# Fitting a minibinder to a winged helix DNA-binding protein

A tryptophan, flanked by arginines along one helix, marks the site on this target, a winged helix DNA-binding protein from Bacillaceae. The binder is a helical minibinder of 83 residues. All structures and binding effects here are computed predictions, not experimental measurements.

Target sequence: MNEKHEKSEKTAEVLRSFWKIQRYFRKWAQESIASSDLSIPQFWILQMVHTGKVVPQKHLGERLMFPKSTVSTSIEGLVESGLLKRIIPEENRREVQLQLTEEGKQKVRLIHEDPNGIYQKMNHVLAQMSEERIDMILALQHQLYEAMIQEEGGDKRC

Starting binder: HETPAEKLYNKLDKKAKTKKNKNLVVNLYQALSGMGSYDLMYEYVEEEIEFLLKEGDKNPEFIALVKKALKKIKKLKKEAAAQ

Predicted structure:
Amino acid sequence: MNEKHEKSEKTAEVLRSFWKIQRYFRKWAQESIASSDLSIPQFWILQMVHTGKVVPQKHLGERLMFPKSTVSTSIEGLVESGLLKRIIPEENRREVQLQLTEEGKQKVRLIHEDPNGIYQKMNHVLAQMSEERIDMILALQHQLYEAMIQEEGGDKRC
Amino acid sequence: HETPAEKLYNKLDKKAKTKKNKNLVVNLYQALSGMGSYDLMYEYVEEEIEFLLKEGDKNPEFIALVKKALKKIKKLKKEAAAQ
Repeated sequence: MNEKHEKSEKTAEVLRSFWKIQRYFRKWAQESIASSDLSIPQFWILQMVHTGKVVPQKHLGERLMFPKSTVSTSIEGLVESGLLKRIIPEENRREVQLQLTEEGKQKVRLIHEDPNGIYQKMNHVLAQMSEERIDMILALQHQLYEAMIQEEGGDKRC
Repeated sequence: HETPAEKLYNKLDKKAKTKKNKNLVVNLYQALSGMGSYDLMYEYVEEEIEFLLKEGDKNPEFIALVKKALKKIKKLKKEAAAQ
């Protein structure tokens, strides 16, 4: 059996598998905001800032797969609606950082508690798996992510 | 200067007059950007554009752009299959 041909078919299967999973993430994101005024970019921005606590604005543009103008407009809308606030550190006044307001934290909690939202949908799916299986998924994904960073020649501590 | 996904997004977003259409266009952009340069899976790109065409609010200029994008993807898919 040709190992090169077999590995090429596996590569396509892996890429296809991630595509299918990512489609559900996009679908569940839309359902998470169905009863709110949020746009999809605003939803993901809130999630990233929630996770990071205080996040440099440039990191959102680099990490979100949205056009730069869309990210900038979405951030402005979140600030105007009182969910996000800008912080300019005195030591680096060129680095705008973002933080959730108390209203923003509450919005994220409501999104996570929504039974039709991404977090509860994922919780329900994972509840049908053993803790050991979930840990295996996390370990394999981490290993793949580290390998992808190494392939790009990037910072291993990123 | 603009990637193909960014160029398509900008065109569709300008014609996406409703919140629903704007969100569908953003999701399409994210899907196209996630494919990267490794392997363009035309079948799945076609499915995403067809979903946008099916679910989106009807606006003649928006629909025309979506159909043009769909036609281009079908052509590229056919050309790739001929290899």

At the start, the binder's second helix lies against target I40, P41, M65, F66 and P67, while its third faces target W19, R16, R23 and R26. Each candidate makes replacements in the baseline, the best binder so far, and is compared with it.

## 1. Y9→E/N23→H/N27→Y/M41→F

What does Y9→E/N23→H/N27→Y/M41→F do to the starting design? It is expected to hurt badly. Binder Y9 rested on target P67 and hydrogen-bonded to T70, while N23, N27 and M41 met target I40, R26 and L15/R16, respectively. The new rings may crowd the interface, but there is no reliable pose to confirm this.

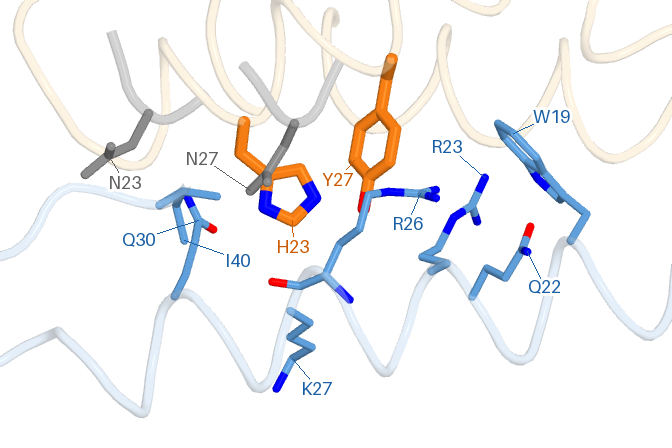
N23→H and N27→Y laid onto the earlier pose, with old side chains gray, new ones orange, and target residues including R26 and I40 blue. Throughout, dashed lines are the polar contacts of just the one model drawn; only those that persist from model to model count as bonds in the text.

## 2. N23→D/L24→Y/E48→D/K72→I

How does N23→D/L24→Y/E48→D/K72→I fare? It is computed to be favorable and becomes the baseline. Binder D23 keeps the hydrogen bond to the target's I40 backbone and adds contact with S39. The shorter D48 retains salt bridges to target R23 and R26 and gains a hydrogen bond to W19. Neither Y24 nor I72 touches the target steadily, so the aspartates are plausible contributors, though neither is tested alone.

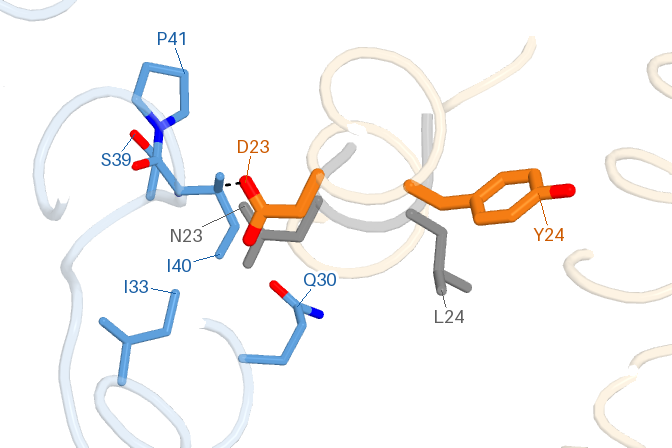
N23→D and L24→Y beside target Q30, S39 and I40.

## 3. Y9→F/K19→V/V45→P

Would Y9→F/K19→V/V45→P help or hurt? The set is computed to be very unfavorable, and its placement is uncertain. F9 lacks the hydroxyl available to target T70, and V19 shortens a side chain that reached target D37 and L38. Proline may also distort the third helix where binder V45 touched target W19.

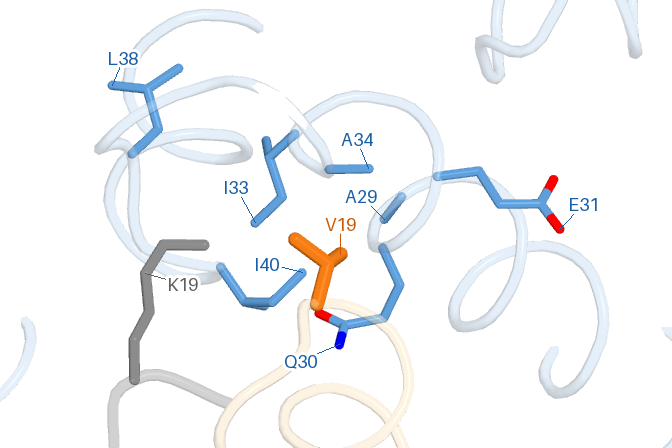
K19→V laid onto the earlier pose near target I33 and L38.

## 4. Y9→F/D23→N/Y29→M/Q30→F

What follows from Y9→F/D23→N/Y29→M/Q30→F? These replacements are expected to hurt greatly, leaving no dependable pose. Binder Y9, Y29 and Q30 together covered the target's M65–P67 loop, with Q30 hydrogen-bonding to the target's L64 backbone. Removing their polar groups may cost more than added hydrophobic surface repays. N23 simply restores the starting residue.

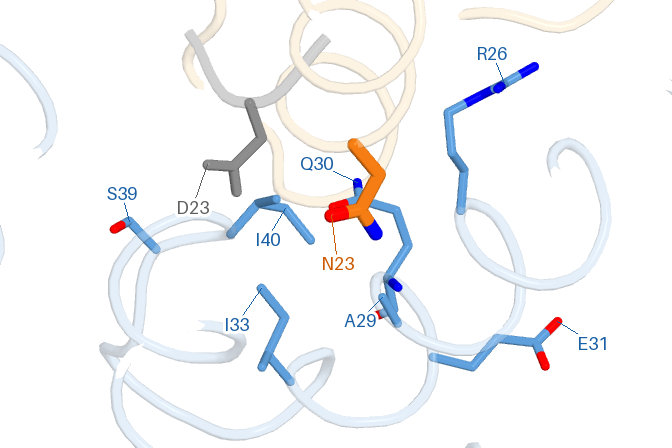
D23→N laid onto the earlier pose near target S39 and I40.

## 5. D23→P/Y44→V/D48→E

Does D23→P/Y44→V/D48→E suit the site? It is computed to be strongly unfavorable. Proline cannot reproduce the aspartate's hydrogen bond to target I40, and valine lacks the reach of binder Y44 across target L15, R16 and W19. Either loss could matter, but the new contacts cannot be read with confidence.

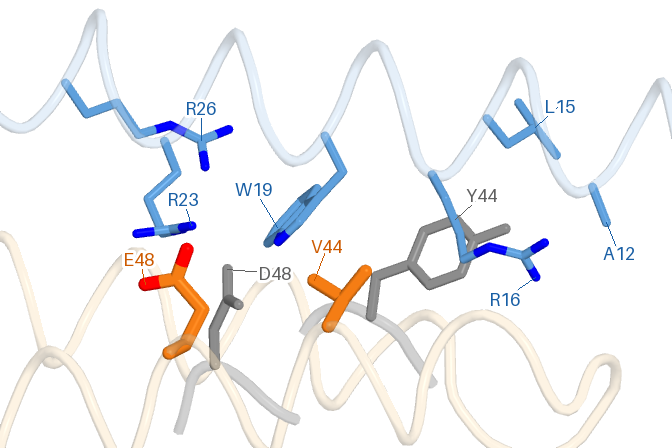
D48→E and Y44→V with target R16, W19, R23 and R26.

## 6. Y9→R/A31→M/Y44→R

What about Y9→R/A31→M/Y44→R? This candidate is expected to hurt severely and finds no convincing pose. Binder R44 would put positive charge near target R16, while M31 adds bulk where a small alanine met target W19. Repulsion and crowding are both reasonable suspects.

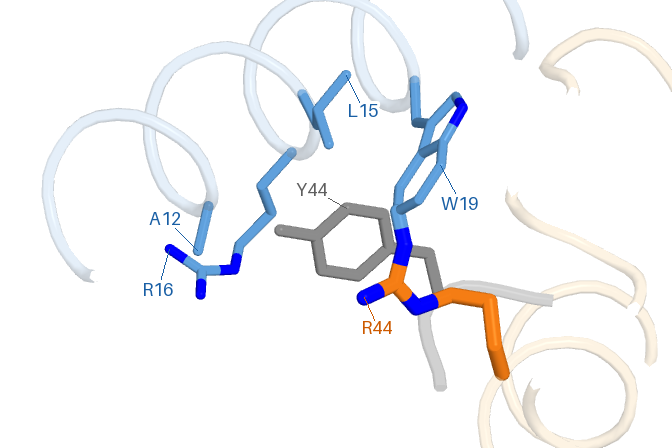
Y44→R with target A12, L15, R16 and W19.

## 7. D23→E/M35→A/V45→L/E47→R

Where does D23→E/M35→A/V45→L/E47→R lead? The result is computed to be far less favorable, with no trustworthy arrangement of the chains. Binder E47 formed a salt bridge with target R16, which arginine would probably repel. The other replacements resize side chains that fitted against target I40, L15 and W19.

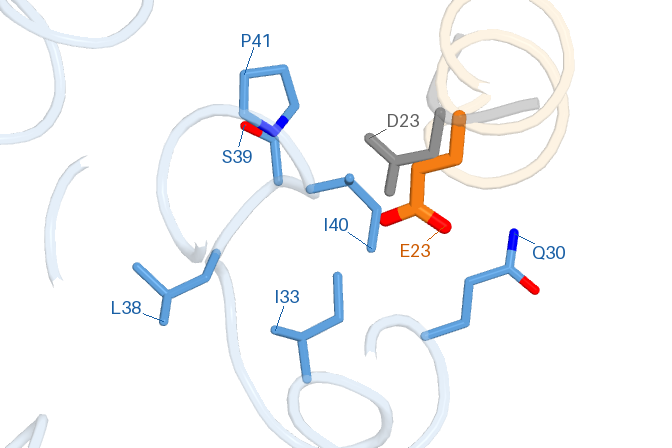
D23→E beside target S39, I40 and P41.

## 8. Y9→F/D23→E/Y44→R/E47→Q

How would Y9→F/D23→E/Y44→R/E47→Q compare? It is expected to hurt by a wide margin. Binder positions 44 and 47 both contacted target R16, and adding a positive charge while removing a negative one likely suits that arginine poorly. With the pose unresolved, F9 and the longer E23 may share the blame.

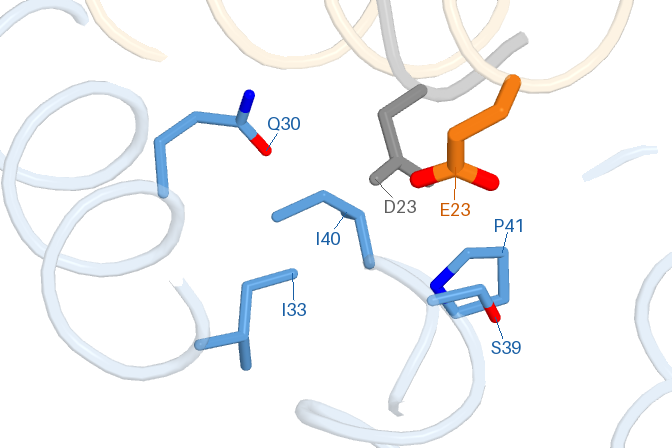
D23→E laid onto the earlier pose near target I33, S39 and I40.

## 9. M41→Q/D48→E/I49→L/K58→G

What happens with M41→Q/D48→E/I49→L/K58→G? The combination is computed to be highly unfavorable and cannot be placed reliably. Binder M41 and D48 both touched target W19, so a more polar Q41 and a longer E48 may disturb the fit around its ring. Positions 49 and 58 had no lasting target contact.

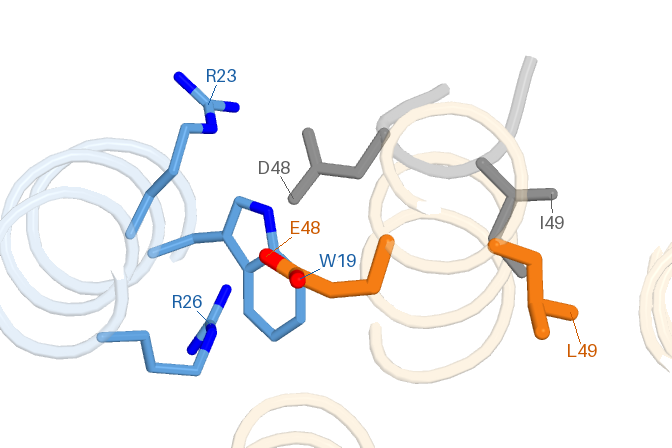
D48→E and I49→L laid onto the earlier pose, with target W19, R23 and R26.

## 10. K58→G

What does K58→G do alone? It is expected to help and is carried forward. This binder loop position has no steady target contact before or after, yet the interface shifts. Binder E43 gains a salt bridge to target R16 and contact with W19, and Y44 gains a backbone hydrogen bond to target R23, while binder K19 and A31 lose some packing. Glycine's flexibility may let the helices settle differently.

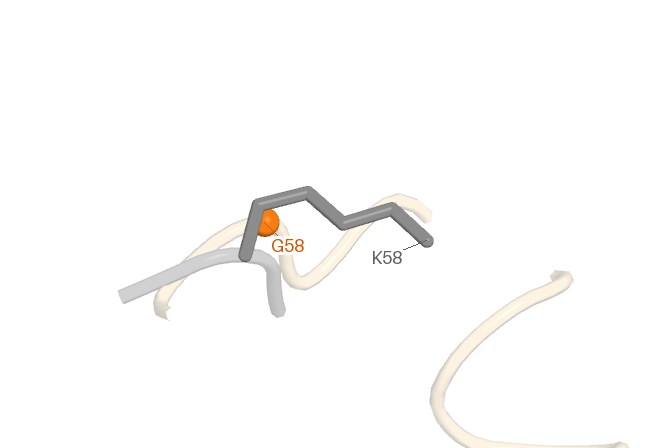
K58→G with the old binder laid onto the new pose and no target residue close enough to draw.

## 11. I49→L

And what of I49→L alone? It is computed to be markedly unfavorable. Neither side chain at this third-helix position holds onto the target, but the contacts just gained by binder E43 and Y44 disappear as others form, including Y44 against target R16. Different branching may alter the binder's internal packing in this sequence context.

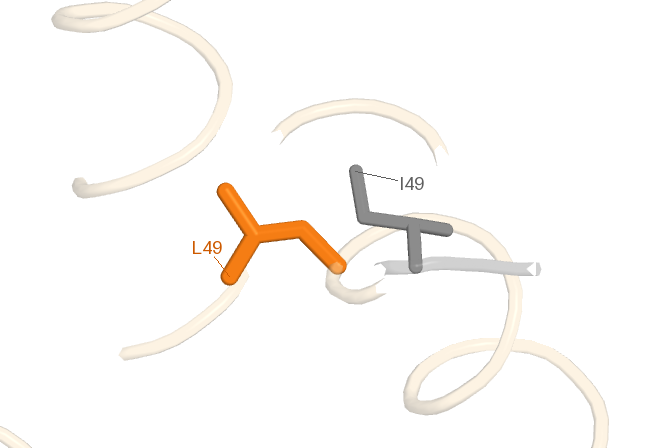
I49→L, with no target residue near enough to show.

## 12. N21→G

How does the second helix take N21→G? The replacement is expected to hurt substantially, and no clear pose emerges. Binder N21 had no persistent target contact, so the contacts do not explain the result.

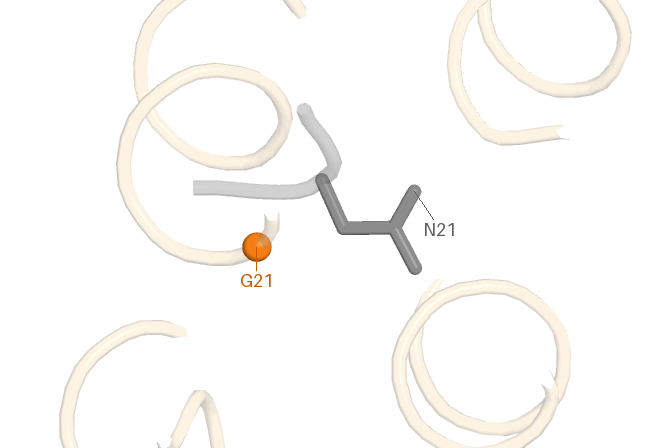
N21→G, with no target residue within drawing range.

## 13. N21→G/I49→L/L53→K

What comes of N21→G/I49→L/L53→K? Together they are computed to be favorable, and all three enter the baseline. None contacts the target steadily. Elsewhere, binder K19 meets target D37, the K20 backbone hydrogen-bonds to target Q30, and V26 meets target I40, while Y9 and V26 lose contact with target T70.

Two of these replacements are expected to hurt separately, so their effects appear to depend on context. K53 may compensate for them, but it is never tested alone.

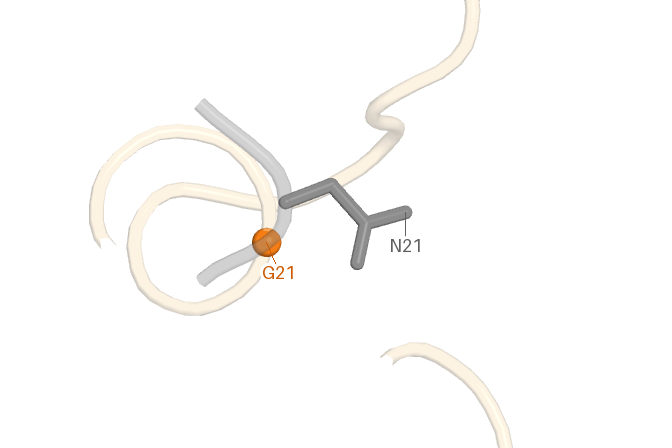
N21→G in this candidate, with no target residue close enough to appear.

## 14. Q30→N/A31→V/E43→A/E55→Y

Is Q30→N/A31→V/E43→A/E55→Y a gain or a loss? It is expected to hurt considerably. Binder N30 adds a hydrogen bond to the target's M65 backbone, and V31 settles against target Q22 and R26. However, A43 loses the salt bridge to target R16, and Y55 only grazes target K27, where E55 rested. Giving up acids along this basic helix may outweigh the gains.

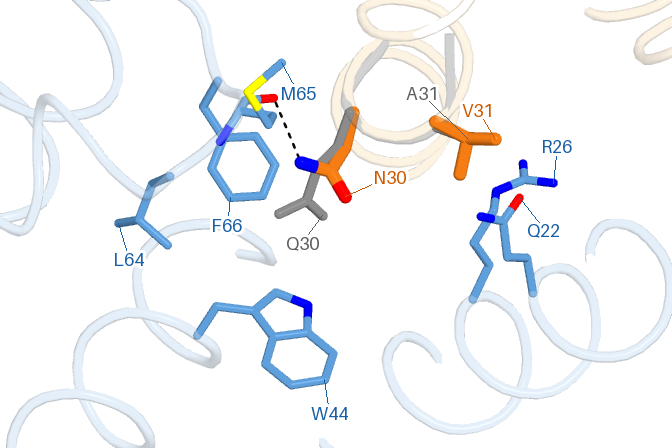
Q30→N and A31→V with target Q22, R26, M65 and F66.

## 15. K19→G/E47→D/F51→V

What is the effect of K19→G/E47→D/F51→V? Shortening these side chains is computed to be very unfavorable. Binder G19 lets go of target D37 and L38, D47 loses the salt bridge to target R23, and V51 keeps target R23 but loses Y24 and K27. Reach seems to matter, even when charge is preserved.

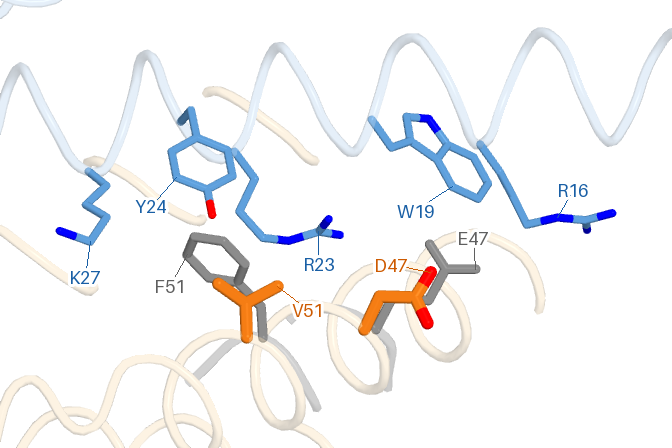
F51→V and E47→D with target W19, R23, Y24 and K27.

## 16. D48→P

How does D48→P turn out? It is expected to hurt sharply, with no credible pose. Proline removes the charge that paired with target R23 and R26, and it lacks the backbone NH that supports a helix. Either effect could be responsible.

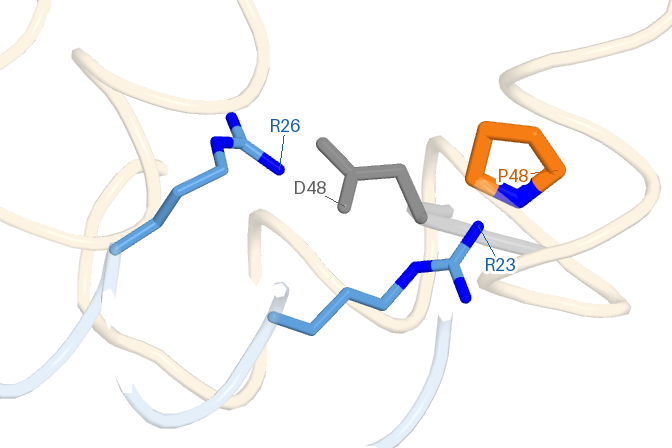
D48→P laid onto the earlier pose beside target R23 and R26.

## 17. L28→I/Y44→S/E55→A/F62→L

What does L28→I/Y44→S/E55→A/F62→L bring? It is computed to be much less favorable. Binder Y44 lay across target W19, Q22 and R23 and hydrogen-bonded to Q22 and R26, whereas serine retains only W19. Binder positions 28, 55 and 62 lose target R26, K27 and Q30, respectively. The cost may be spread across this thinned interface.

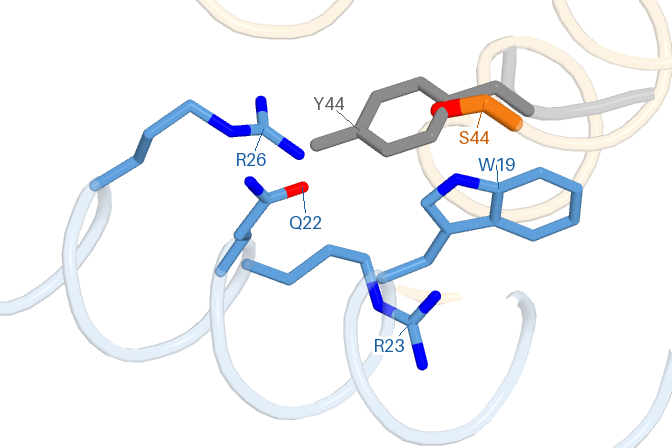
Y44→S with target W19, Q22, R23 and R26.

## What the predictions favor

Candidate 13 is the best design, computed to be far more favorable than the start, with a confidently predicted interface. It carries N21→G/N23→D/L24→Y/E48→D/I49→L/L53→K/K58→G/K72→I.

Final binder: HETPAEKLYNKLDKKAKTKKGKDYVVNLYQALSGMGSYDLMYEYVEEDLEFLKKEGDGNPEFIALVKKALKIIKKLKKEAAAQ

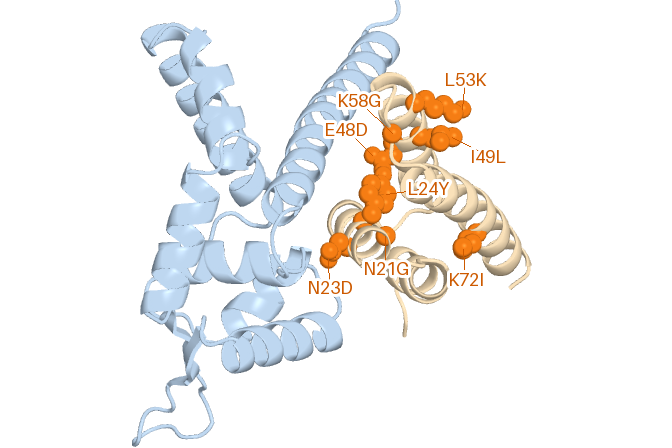
The final complex, with the target pale blue, the binder pale orange, and side chains that differ from the start as orange spheres.

Along the target's basic helix, the predictions favor acids of suitable length: binder E43 for target R16, E47 for R23, and D48 for R23 and R26. They also favor large aromatics there, with binder Y44 against target W19 and Q22, and F51 across target R23, Y24 and K27. Binder M35 and L40 add hydrophobic cover for the tryptophan.

At the target's loops, the favored binder offers a long K19 to D37 and L38, a short hydrogen-bonding D23 to I40, and a hydrophobic V26 to I40, P41 and F66. Binder Y9, Y29 and Q30 cover target M65–P67. Most of these preferences are inferred from modelled contacts and grouped replacements.

The predictions argue against prolines in the contacting helices, positive charges facing the target's arginines, and trimming the aromatics or long side chains that span the interface. Positions away from the target also matter, and their replacements are best judged in combination.